The target is a GIY-YIG domain-containing protein from an unclassified Elusimicrobiota bacterium, possibly just one domain of it, and the binder is a nanobody of 115 residues. All structures and binding outcomes here come from computation, and none is a measurement.

Target sequence: MFFVYVLYNDETGKFYIGSCEDLGRRLVEHQKKRPGYKLIYKETRRTRSEAFTREMFFKTGNGRRVLKSLLASAQI

Starting design: QVQLQESGGGLVQAGGSLRLSCAVSGIAVSKLTLYWYRQAPGKQRELVAIILTDNGTNYADSAKGRFTISRDNTKNTVYLQMDNLKPEDTAVYYCNALRRIRDYWGQGTQVTVSS

Folding the sequences together gives this model.
């Protein structure tokens, strides 16, 4: 199982988009390099290639619009 | 509103154990990725453990093999079981969750490990 994930830094307002096989370990690694970034969204994919493709999509203009919609729909 | 409240801290001798609790209100705890951090006097706050919404867990090197994070959905609570405690584990421990872009912190619970 592979993850596509989005981190958010509430001090800077910046996002990070990535993909990985082990999200828990990746989050620990991110805390060392970029403290303050925390997980706000994740998806799973069956293969590494599918997860990477989704990551790249989220980094496009259209992908960012889709991501904003996904982030907005989960709140209350 | 999401609120986090830590408890279970205290004074313990080296080699002892404590279980910290992070009670969650305002949202089902199953919907949160939850972090435990600690901060010793004069030091930067550091990550201790993470539990994901799918119950995947991971630990900072300082906690591996000694600490266990877990979730109880019926009590809407996340735990940090700390075993084989050492004086260097002395710190204020915080639970933390990010929901939607809002960062939620508890007030912290003091853990003091005497030699």
């Amino acid at each position: 199982m592979f993850f596509v994930y989005v981190l958010y830094n509430d001090e800077t307002g910046k996002f990070y988009i990535g993909s990985c096989e082990d999200l828990g370990r990746r989050l620990v690694e991110h805390q060392k390099k970029r403290p303050g970034y925390k997980l706000i969204y994740k998806e799973t994919r069956r293969t590494r290639s599918e997860a990477f493709t989704r990551e790249m999509f989220f980094k496009t203009g259209n992908g960012r619009r889709v991501l904003k919609s996904l982030l907005a729909s989960a709140q209350i | 509103q999401v609120q986090l409240q830590e408890s279970g801290g205290g004074l313990v001798q080296a080699g002892g154990s404590l279980r910290l609790s992070c009670a969650v209100s305002g949202i089902a705890v199953s919907k949160l990725t939850l972090y435990w951090y600690r901060q010793a006097p004069g030091k930067q706050r550091e990550l201790v453990a993470i539990i994901l919404t799918d119950n995947g867990t991971n630990y900072a090197d300082s906690a591996k093999g000694r600490f266990t994070i877990s979730r109880d959905n019926t009590k809407n609570t996340v735990y940090l079981q700390m075993d084989n405690l050492k004086p260097e584990d002395t710190a204020v421990y915080y639970c933390n969750a990010l929901r939607r872009i809002r960062d939620y912190w508890g007030q912290g619970t003091q853990v003091t490990v005497s030699s």

Residues are numbered sequentially along each chain, without an antibody numbering scheme. In the starting design, the binder's CDR2 and nearby framework lie against a target helix that includes Leu23, Leu27, Val28 and Gln31. CDR1 meets target strand residues Lys38 and Leu39. CDR3 also contacts target Lys38, along with Tyr8 and Ile40 on the strands and the tail around Gln75. Each mutant changes the binder and is compared with the running best, initially this design.

## Mutant 1: position 100

Binder Arg100, in CDR3, packs against Gln75 in the target's tail. What's the predicted verdict on p.Arg100Asn?

Result: Neutral. Predicted binding is about the same, and the running best stays. Asn100 still packs against target Gln75 and adds a hydrogen bond to its backbone. Arginine's charge and full length seem dispensable here.

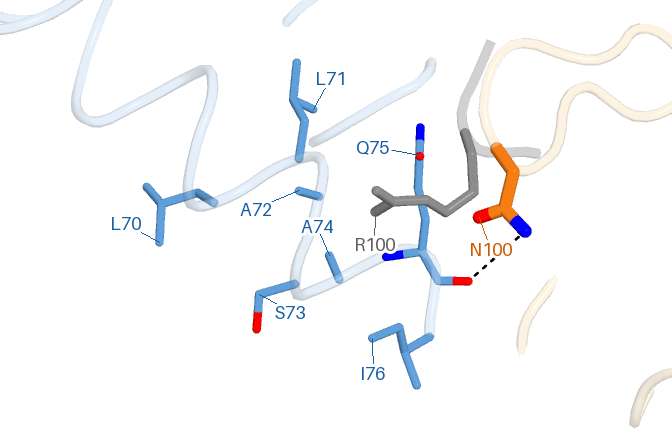
The p.Arg100Asn change near target Gln75 and Ile76, with the old side chain gray, the new one orange and target residues blue. In every panel, a dashed line is a polar contact in that particular model; the text goes by what most predictions agree on, which may be fewer bonds.

## Mutant 2: position 100

Binder Arg100 again starts out against target Gln75. Briefly, what does p.Arg100Lys do to predicted binding?

Result: It has essentially no effect, so the change is not kept. Lys100 preserves the contact with target Gln75, probably because one long, flexible side chain can stand in for another.

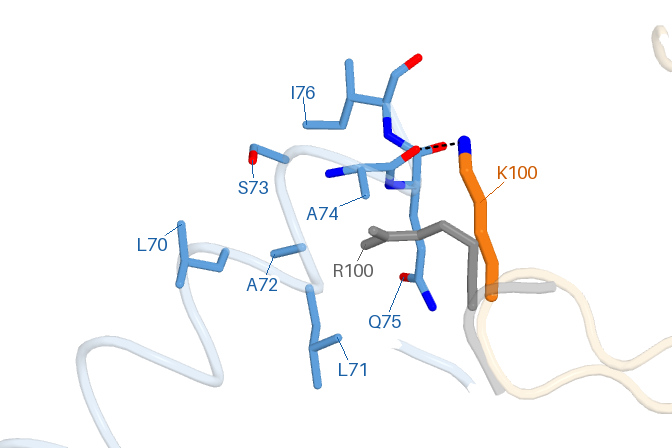
The p.Arg100Lys change beside target Ala74, Gln75 and Ile76.

## Mutant 3: positions 96 and 98

In CDR3, binder Asn96 hydrogen-bonds to target Lys38, while Leu98 packs against target Tyr8, Lys38 and Ile40. Is p.Asn96Tyr with p.Leu98Ile predicted to bind at least as well as the running best?

Result: No, it falls far short, and no reliable complex is modelled. The bulky ring may crowd target Lys38, or isoleucine's branch near the backbone may fit poorly. Neither change can be blamed separately.

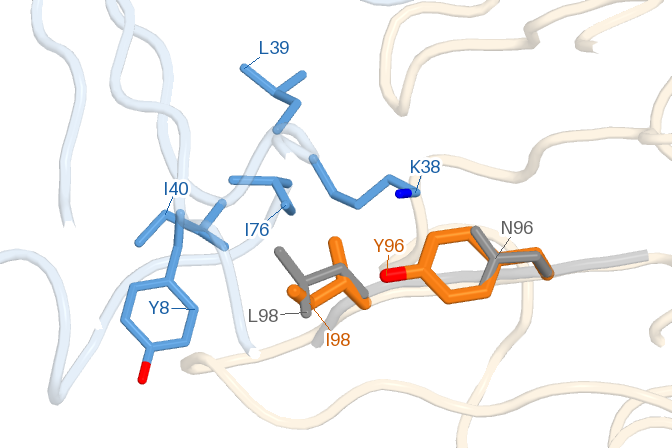
The p.Asn96Tyr and p.Leu98Ile changes with target Tyr8, Lys38 and Ile40.

## Mutant 4: position 58

Binder Asn58, in CDR2, rests on target helix residues Gly24, Arg25 and Val28. Rank p.Asn58Gln against the running best: which is predicted to bind more strongly?

Result: The running best does. The mutant's position on the target is uncertain. Glutamine carries the same amide one carbon farther out, so there may be too little room against the helix.

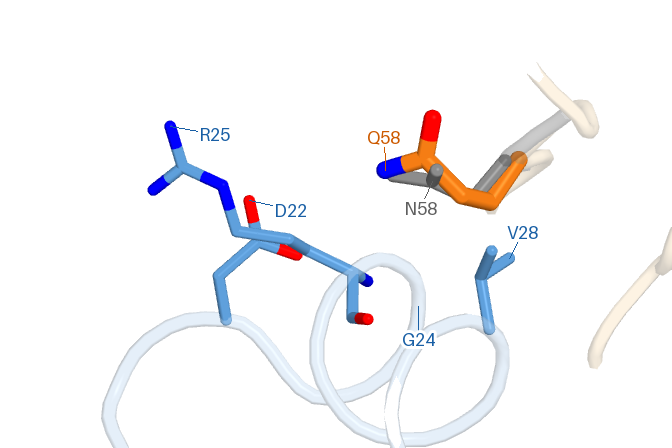
The p.Asn58Gln change facing target Gly24, Arg25 and Val28.

## Mutant 5: position 96

Binder Asn96 packs against target Lys38 and hydrogen-bonds to it. Does p.Asn96Glu improve or worsen predicted binding?

Result: It worsens it greatly, leaving no dependable binding geometry. An acid beside a lysine looks attractive, but binder Asp103 already forms a salt bridge with target Lys38. A longer side chain with a second negative charge may be hard to accommodate.

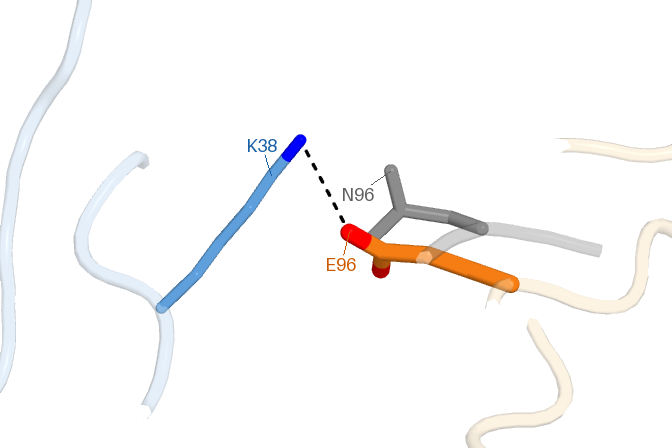
The p.Asn96Glu change next to target Lys38.

## Mutant 6: position 101

Binder Ile101, in CDR3, packs against target Tyr8. Compare p.Ile101Tyr with the running best: which is predicted to bind more tightly?

Result: The mutant does, and it becomes the running best. Tyr101 keeps the contact with target Tyr8 and also reaches Phe15. Its broad ring probably covers this aromatic patch better than isoleucine can.

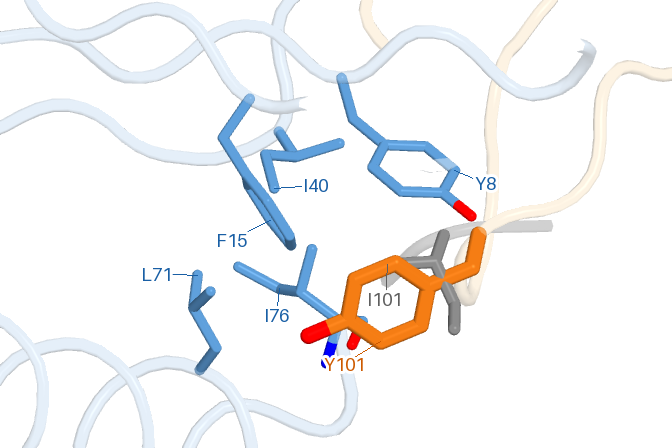
The p.Ile101Tyr change among target Tyr8, Phe15, Ile40 and Leu71.

## Mutant 7: positions 54 and 98

Binder Asp54, in CDR2, forms a salt bridge with target Lys42, and binder Leu98 contacts target Tyr8, Lys38 and Ile40. What's the predicted verdict on p.Asp54Arg with p.Leu98Val?

Result: Strongly unfavourable, with much weaker predicted binding and no trustworthy placement. Arginine would put a positive charge near target Lys42, and valine would shorten a well-connected hydrophobic side chain. Either or both could be responsible.

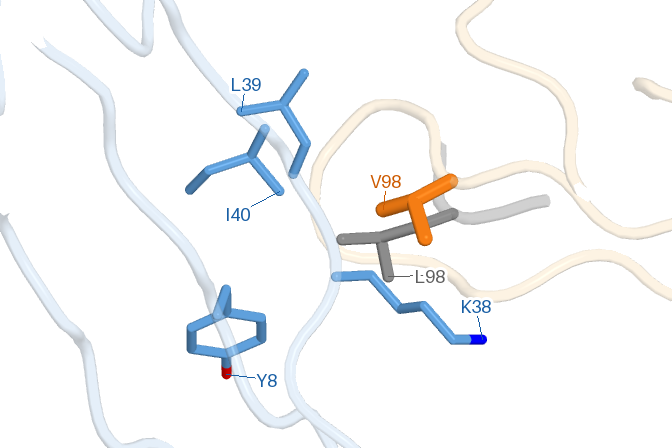
The p.Leu98Val change near target Tyr8, Lys38 and Ile40.

## Mutant 8: position 100

In the running best, binder Arg100 packs against target Gln75 and Ile76 and hydrogen-bonds to the Gln75 backbone. How does p.Arg100Gly affect predicted binding?

Result: It impairs it. Gly100 only grazes target Ile40 and Gln75, and a hydrogen bond gained between binder Thr53 and target Lys42 does not compensate. Since asparagine and lysine were tolerated earlier, the position seems to need a side chain that reaches the tail. Glycine may also loosen the loop.

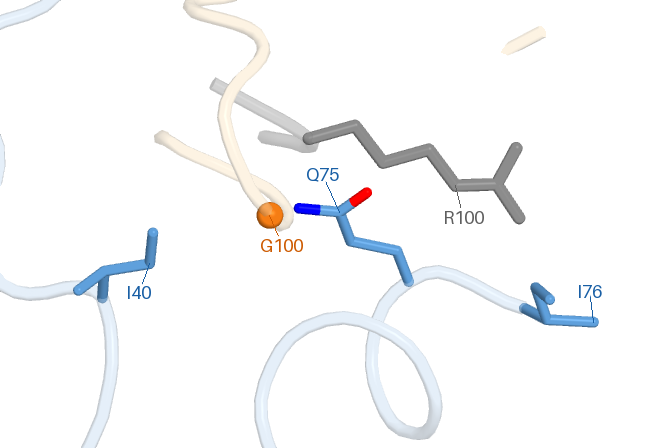
The p.Arg100Gly change with target Ile40, Gln75 and Ile76.

## Mutant 9: position 101

Binder Tyr101 lies against target Tyr8 and Phe15. Does p.Tyr101Ala match or beat the running best in predicted binding?

Result: No, it falls well below, and the complex cannot be modelled with confidence. Alanine's lone methyl group presumably leaves the aromatic patch uncovered.

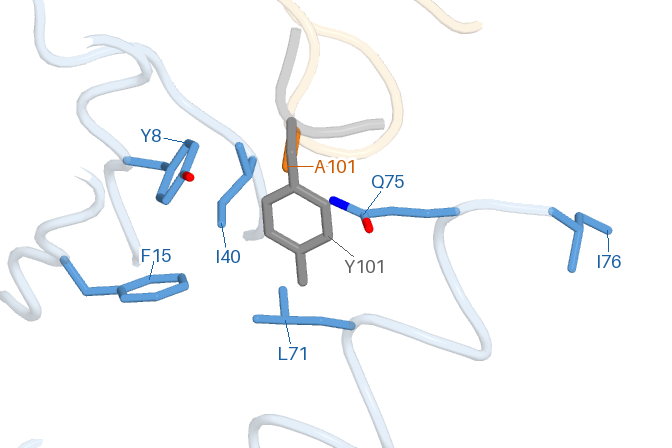
The p.Tyr101Ala change opposite target Tyr8 and Phe15.

## Mutant 10: positions 54 and 101

Binder Asp54 pairs with target Lys42, and binder Tyr101 contacts target Tyr8 and Phe15. Which ranks higher for predicted binding, the running best or p.Asp54Asn with p.Tyr101Ile?

Result: The running best, by a wide margin. The mutant has no convincing docked arrangement. Returning to isoleucine undoes the gain of mutant 6, and neutral asparagine cannot form a salt bridge. That lost charge may add to the damage, but its share is not isolated.

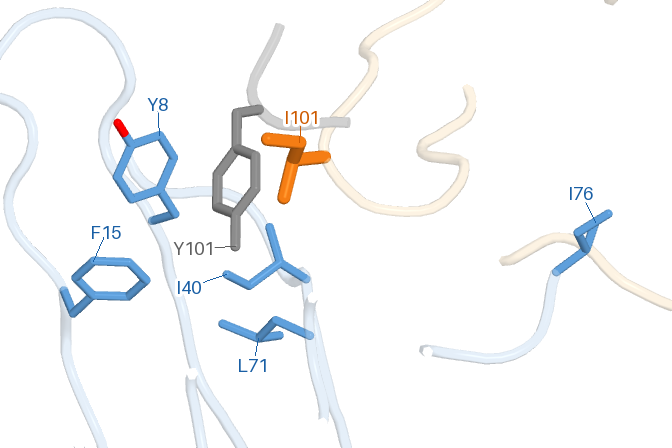
The p.Tyr101Ile change beside target Tyr8, Phe15 and Ile40.

## Mutant 11: position 101

The ring of binder Tyr101 meets target Tyr8 and Phe15. Is p.Tyr101Leu expected to strengthen or weaken binding?

Result: It is expected to weaken it. Leu101 touches both aromatic residues and adds target Ile40, while binder Asn58 loses contact with target Arg25. Reaching the same neighbours is apparently not enough, perhaps because a flat ring fits them better.

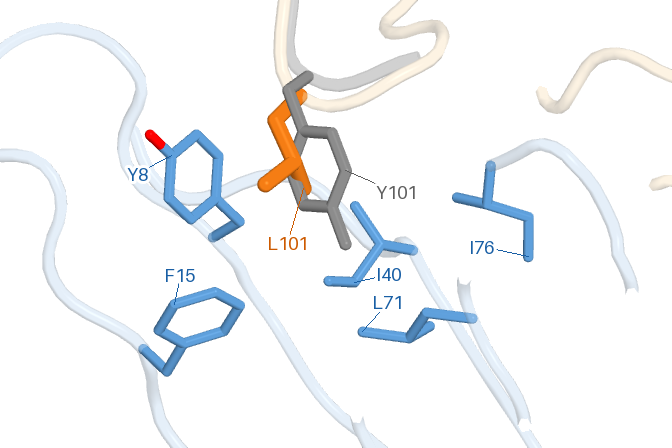
The p.Tyr101Leu change against target Tyr8, Phe15 and Ile40.

## Mutant 12: positions 50 and 59

In CDR2, binder Ile50 packs against target Leu27, and Tyr59 just brushes target Val28. Compare p.Ile50Leu plus p.Tyr59Phe with the running best: which is modelled to bind more tightly?

Result: The mutant, so both changes are carried forward. Leu50 and Phe59 have the same partners as their predecessors, and the contacts do not explain the gain. A subtly better hydrophobic fit on the helix is possible, but neither change earns the credit alone.

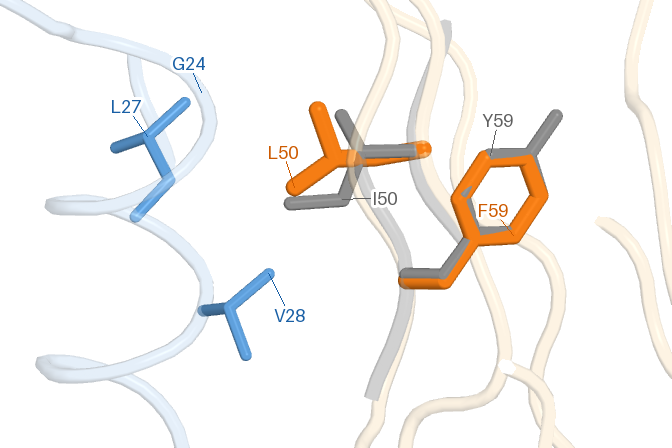
The p.Ile50Leu and p.Tyr59Phe changes by target Gly24, Leu27 and Val28.

## Mutant 13: position 33

Binder Thr33, in CDR1, now makes only light contact with target Leu39. What's the predicted verdict on p.Thr33Asp?

Result: Unfavourable, with far weaker predicted binding. Asp33 forms a salt bridge with target Lys42 and binder Tyr101 gains contact with target Ile40, but binder Tyr35 stops packing against target Lys38. Stripping water from a charge near hydrophobic target Leu39 may cost more than the salt bridge returns.

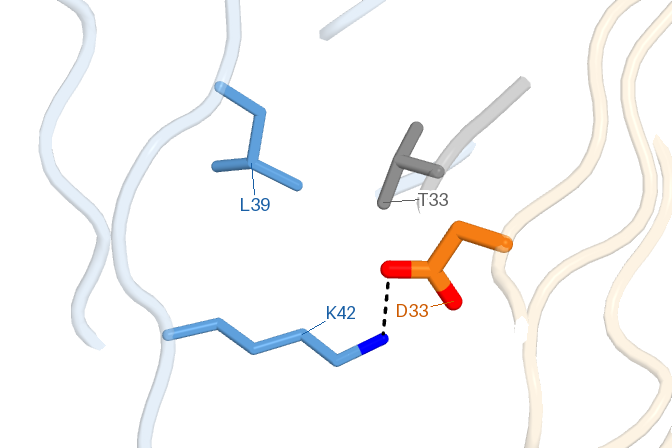
The p.Thr33Asp change near target Leu39 and Lys42.

## Mutant 14: positions 58 and 102

Binder Asn58 sits on target Gly24, Arg25 and Val28, while Arg102 in CDR3 barely reaches target Asp10. In brief, what do p.Asn58Asp and p.Arg102Lys together do to predicted binding?

Result: They impair it severely, and no reliable pose emerges. Aspartate might suit target Arg25, but it would press a charge against the helix, near target Asp22. That is a plausible cause, though the change at 102 cannot be excluded.

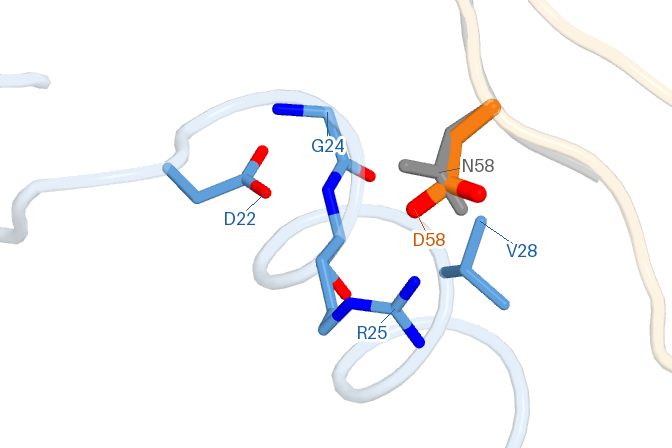
The p.Asn58Asp change with target Asp22, Gly24, Arg25 and Val28.

## Mutant 15: position 101

Binder Tyr101 now packs against target Tyr8, Phe15 and Leu71. If the bar is the predicted binding of the running best, does p.Tyr101Val clear it?

Result: No, it misses by a long way. Val101 contacts target Tyr8 and Ile40 but not Phe15 or Leu71. Binder Arg100 also loses target Ile76, although binder Asn96 gains packing against target Lys38. Like alanine, valine seems too small to span the patch.

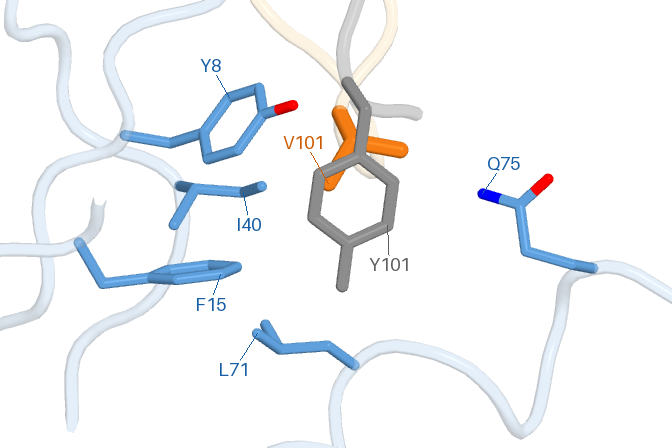
The p.Tyr101Val change among target Tyr8, Phe15, Ile40 and Leu71.

## Mutant 16: position 52

Binder Leu52, in CDR2, packs against Leu23 on the target helix. Rank p.Leu52Phe against the running best: which is expected to bind more strongly?

Result: The running best, by far. The mutant cannot be placed with confidence. Phenylalanine is hydrophobic too, so the likely problem is a rigid ring too large for the space beside target Leu23.

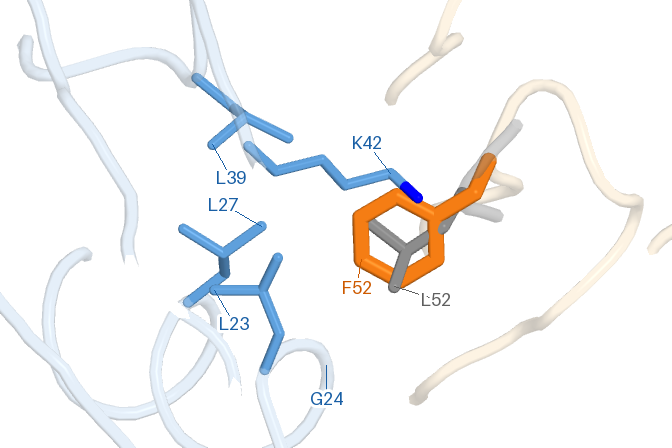
The p.Leu52Phe change near target Leu23, Leu27 and Leu39.

## Mutant 17: position 58

Binder Asn58 still packs against target Gly24, Arg25 and Val28. Does p.Asn58Gly make predicted binding better or worse?

Result: Much better, and the mutant becomes the running best. Gly58 only skims those residues, while binder Asn96 gains packing against target Lys38. Removing the side chain may relieve crowding at the helix and let the whole binder settle. That would also fit the poorer showing of glutamine and of the aspartate-containing mutant.

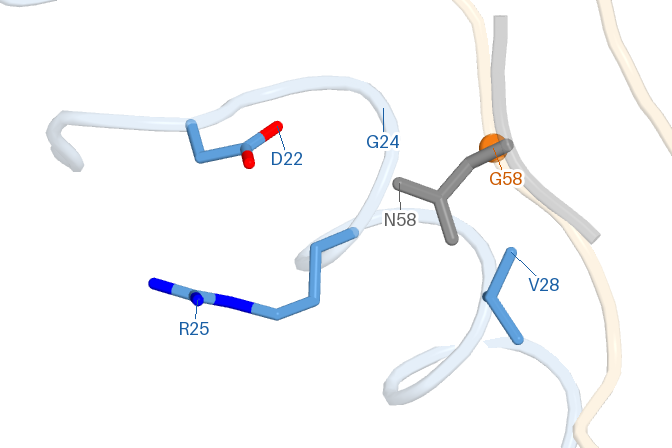
The p.Asn58Gly change facing target Gly24, Arg25 and Val28.

## Mutant 18: position 35

Binder Tyr35, in CDR1, packs against target Lys38 and hydrogen-bonds to the backbone of target Leu39. Between p.Tyr35Ile and the running best, which is predicted to bind more tightly?

Result: The running best, by a large margin, and the mutant's pose is uncertain. Isoleucine has neither tyrosine's reach nor its hydroxyl, so it probably gives up both the packing and the hydrogen bond.

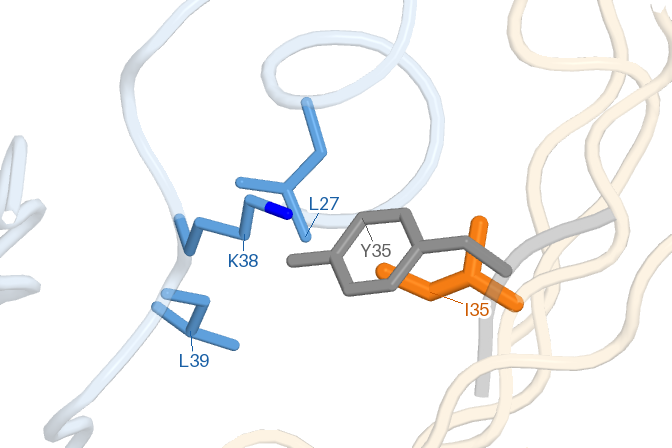
The p.Tyr35Ile change with target Leu27, Lys38 and Leu39.

## The overall best

The best design is mutant 17, which carries p.Ile50Leu, p.Asn58Gly, p.Tyr59Phe and p.Ile101Tyr. It is predicted to bind far better than the starting design, with a confidently modelled interface.

Final design: QVQLQESGGGLVQAGGSLRLSCAVSGIAVSKLTLYWYRQAPGKQRELVALILTDNGTGFADSAKGRFTISRDNTKNTVYLQMDNLKPEDTAVYYCNALRRYRDYWGQGTQVTVSS

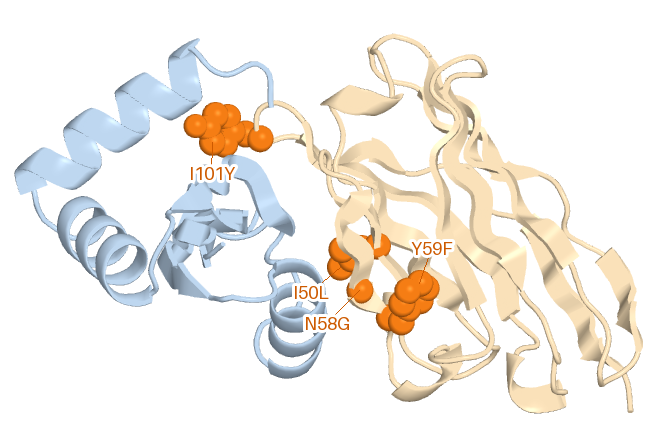
The whole final complex, with the target pale blue, the binder pale orange and the side chains that differ from the start as orange spheres.

## What this target wants

On the target's strands, the predictions favour tyrosine at binder position 101, covering target Tyr8 and Phe15, over every aliphatic residue tried. They also favour keeping binder Tyr35 and Asn96, which gather around target Lys38 with Leu98 and Asp103. Position 100 appears more forgiving, provided a side chain reaches the target's tail.

Against the helix, the predictions favour glycine at binder position 58 and leucine at 52, with Leu50 and Phe59 supported only as a pair. Binder Tyr37 and Leu47 also contact this helix, and binder Asp54 and Asp61 form salt bridges with target Lys42 and Lys32. None of these four was changed on its own.

The predictions argue against added bulk at binder positions 52 and 58, loss of the ring at 35 or 101, glycine at 100, and acids at 33 or 96, even with a target lysine close by.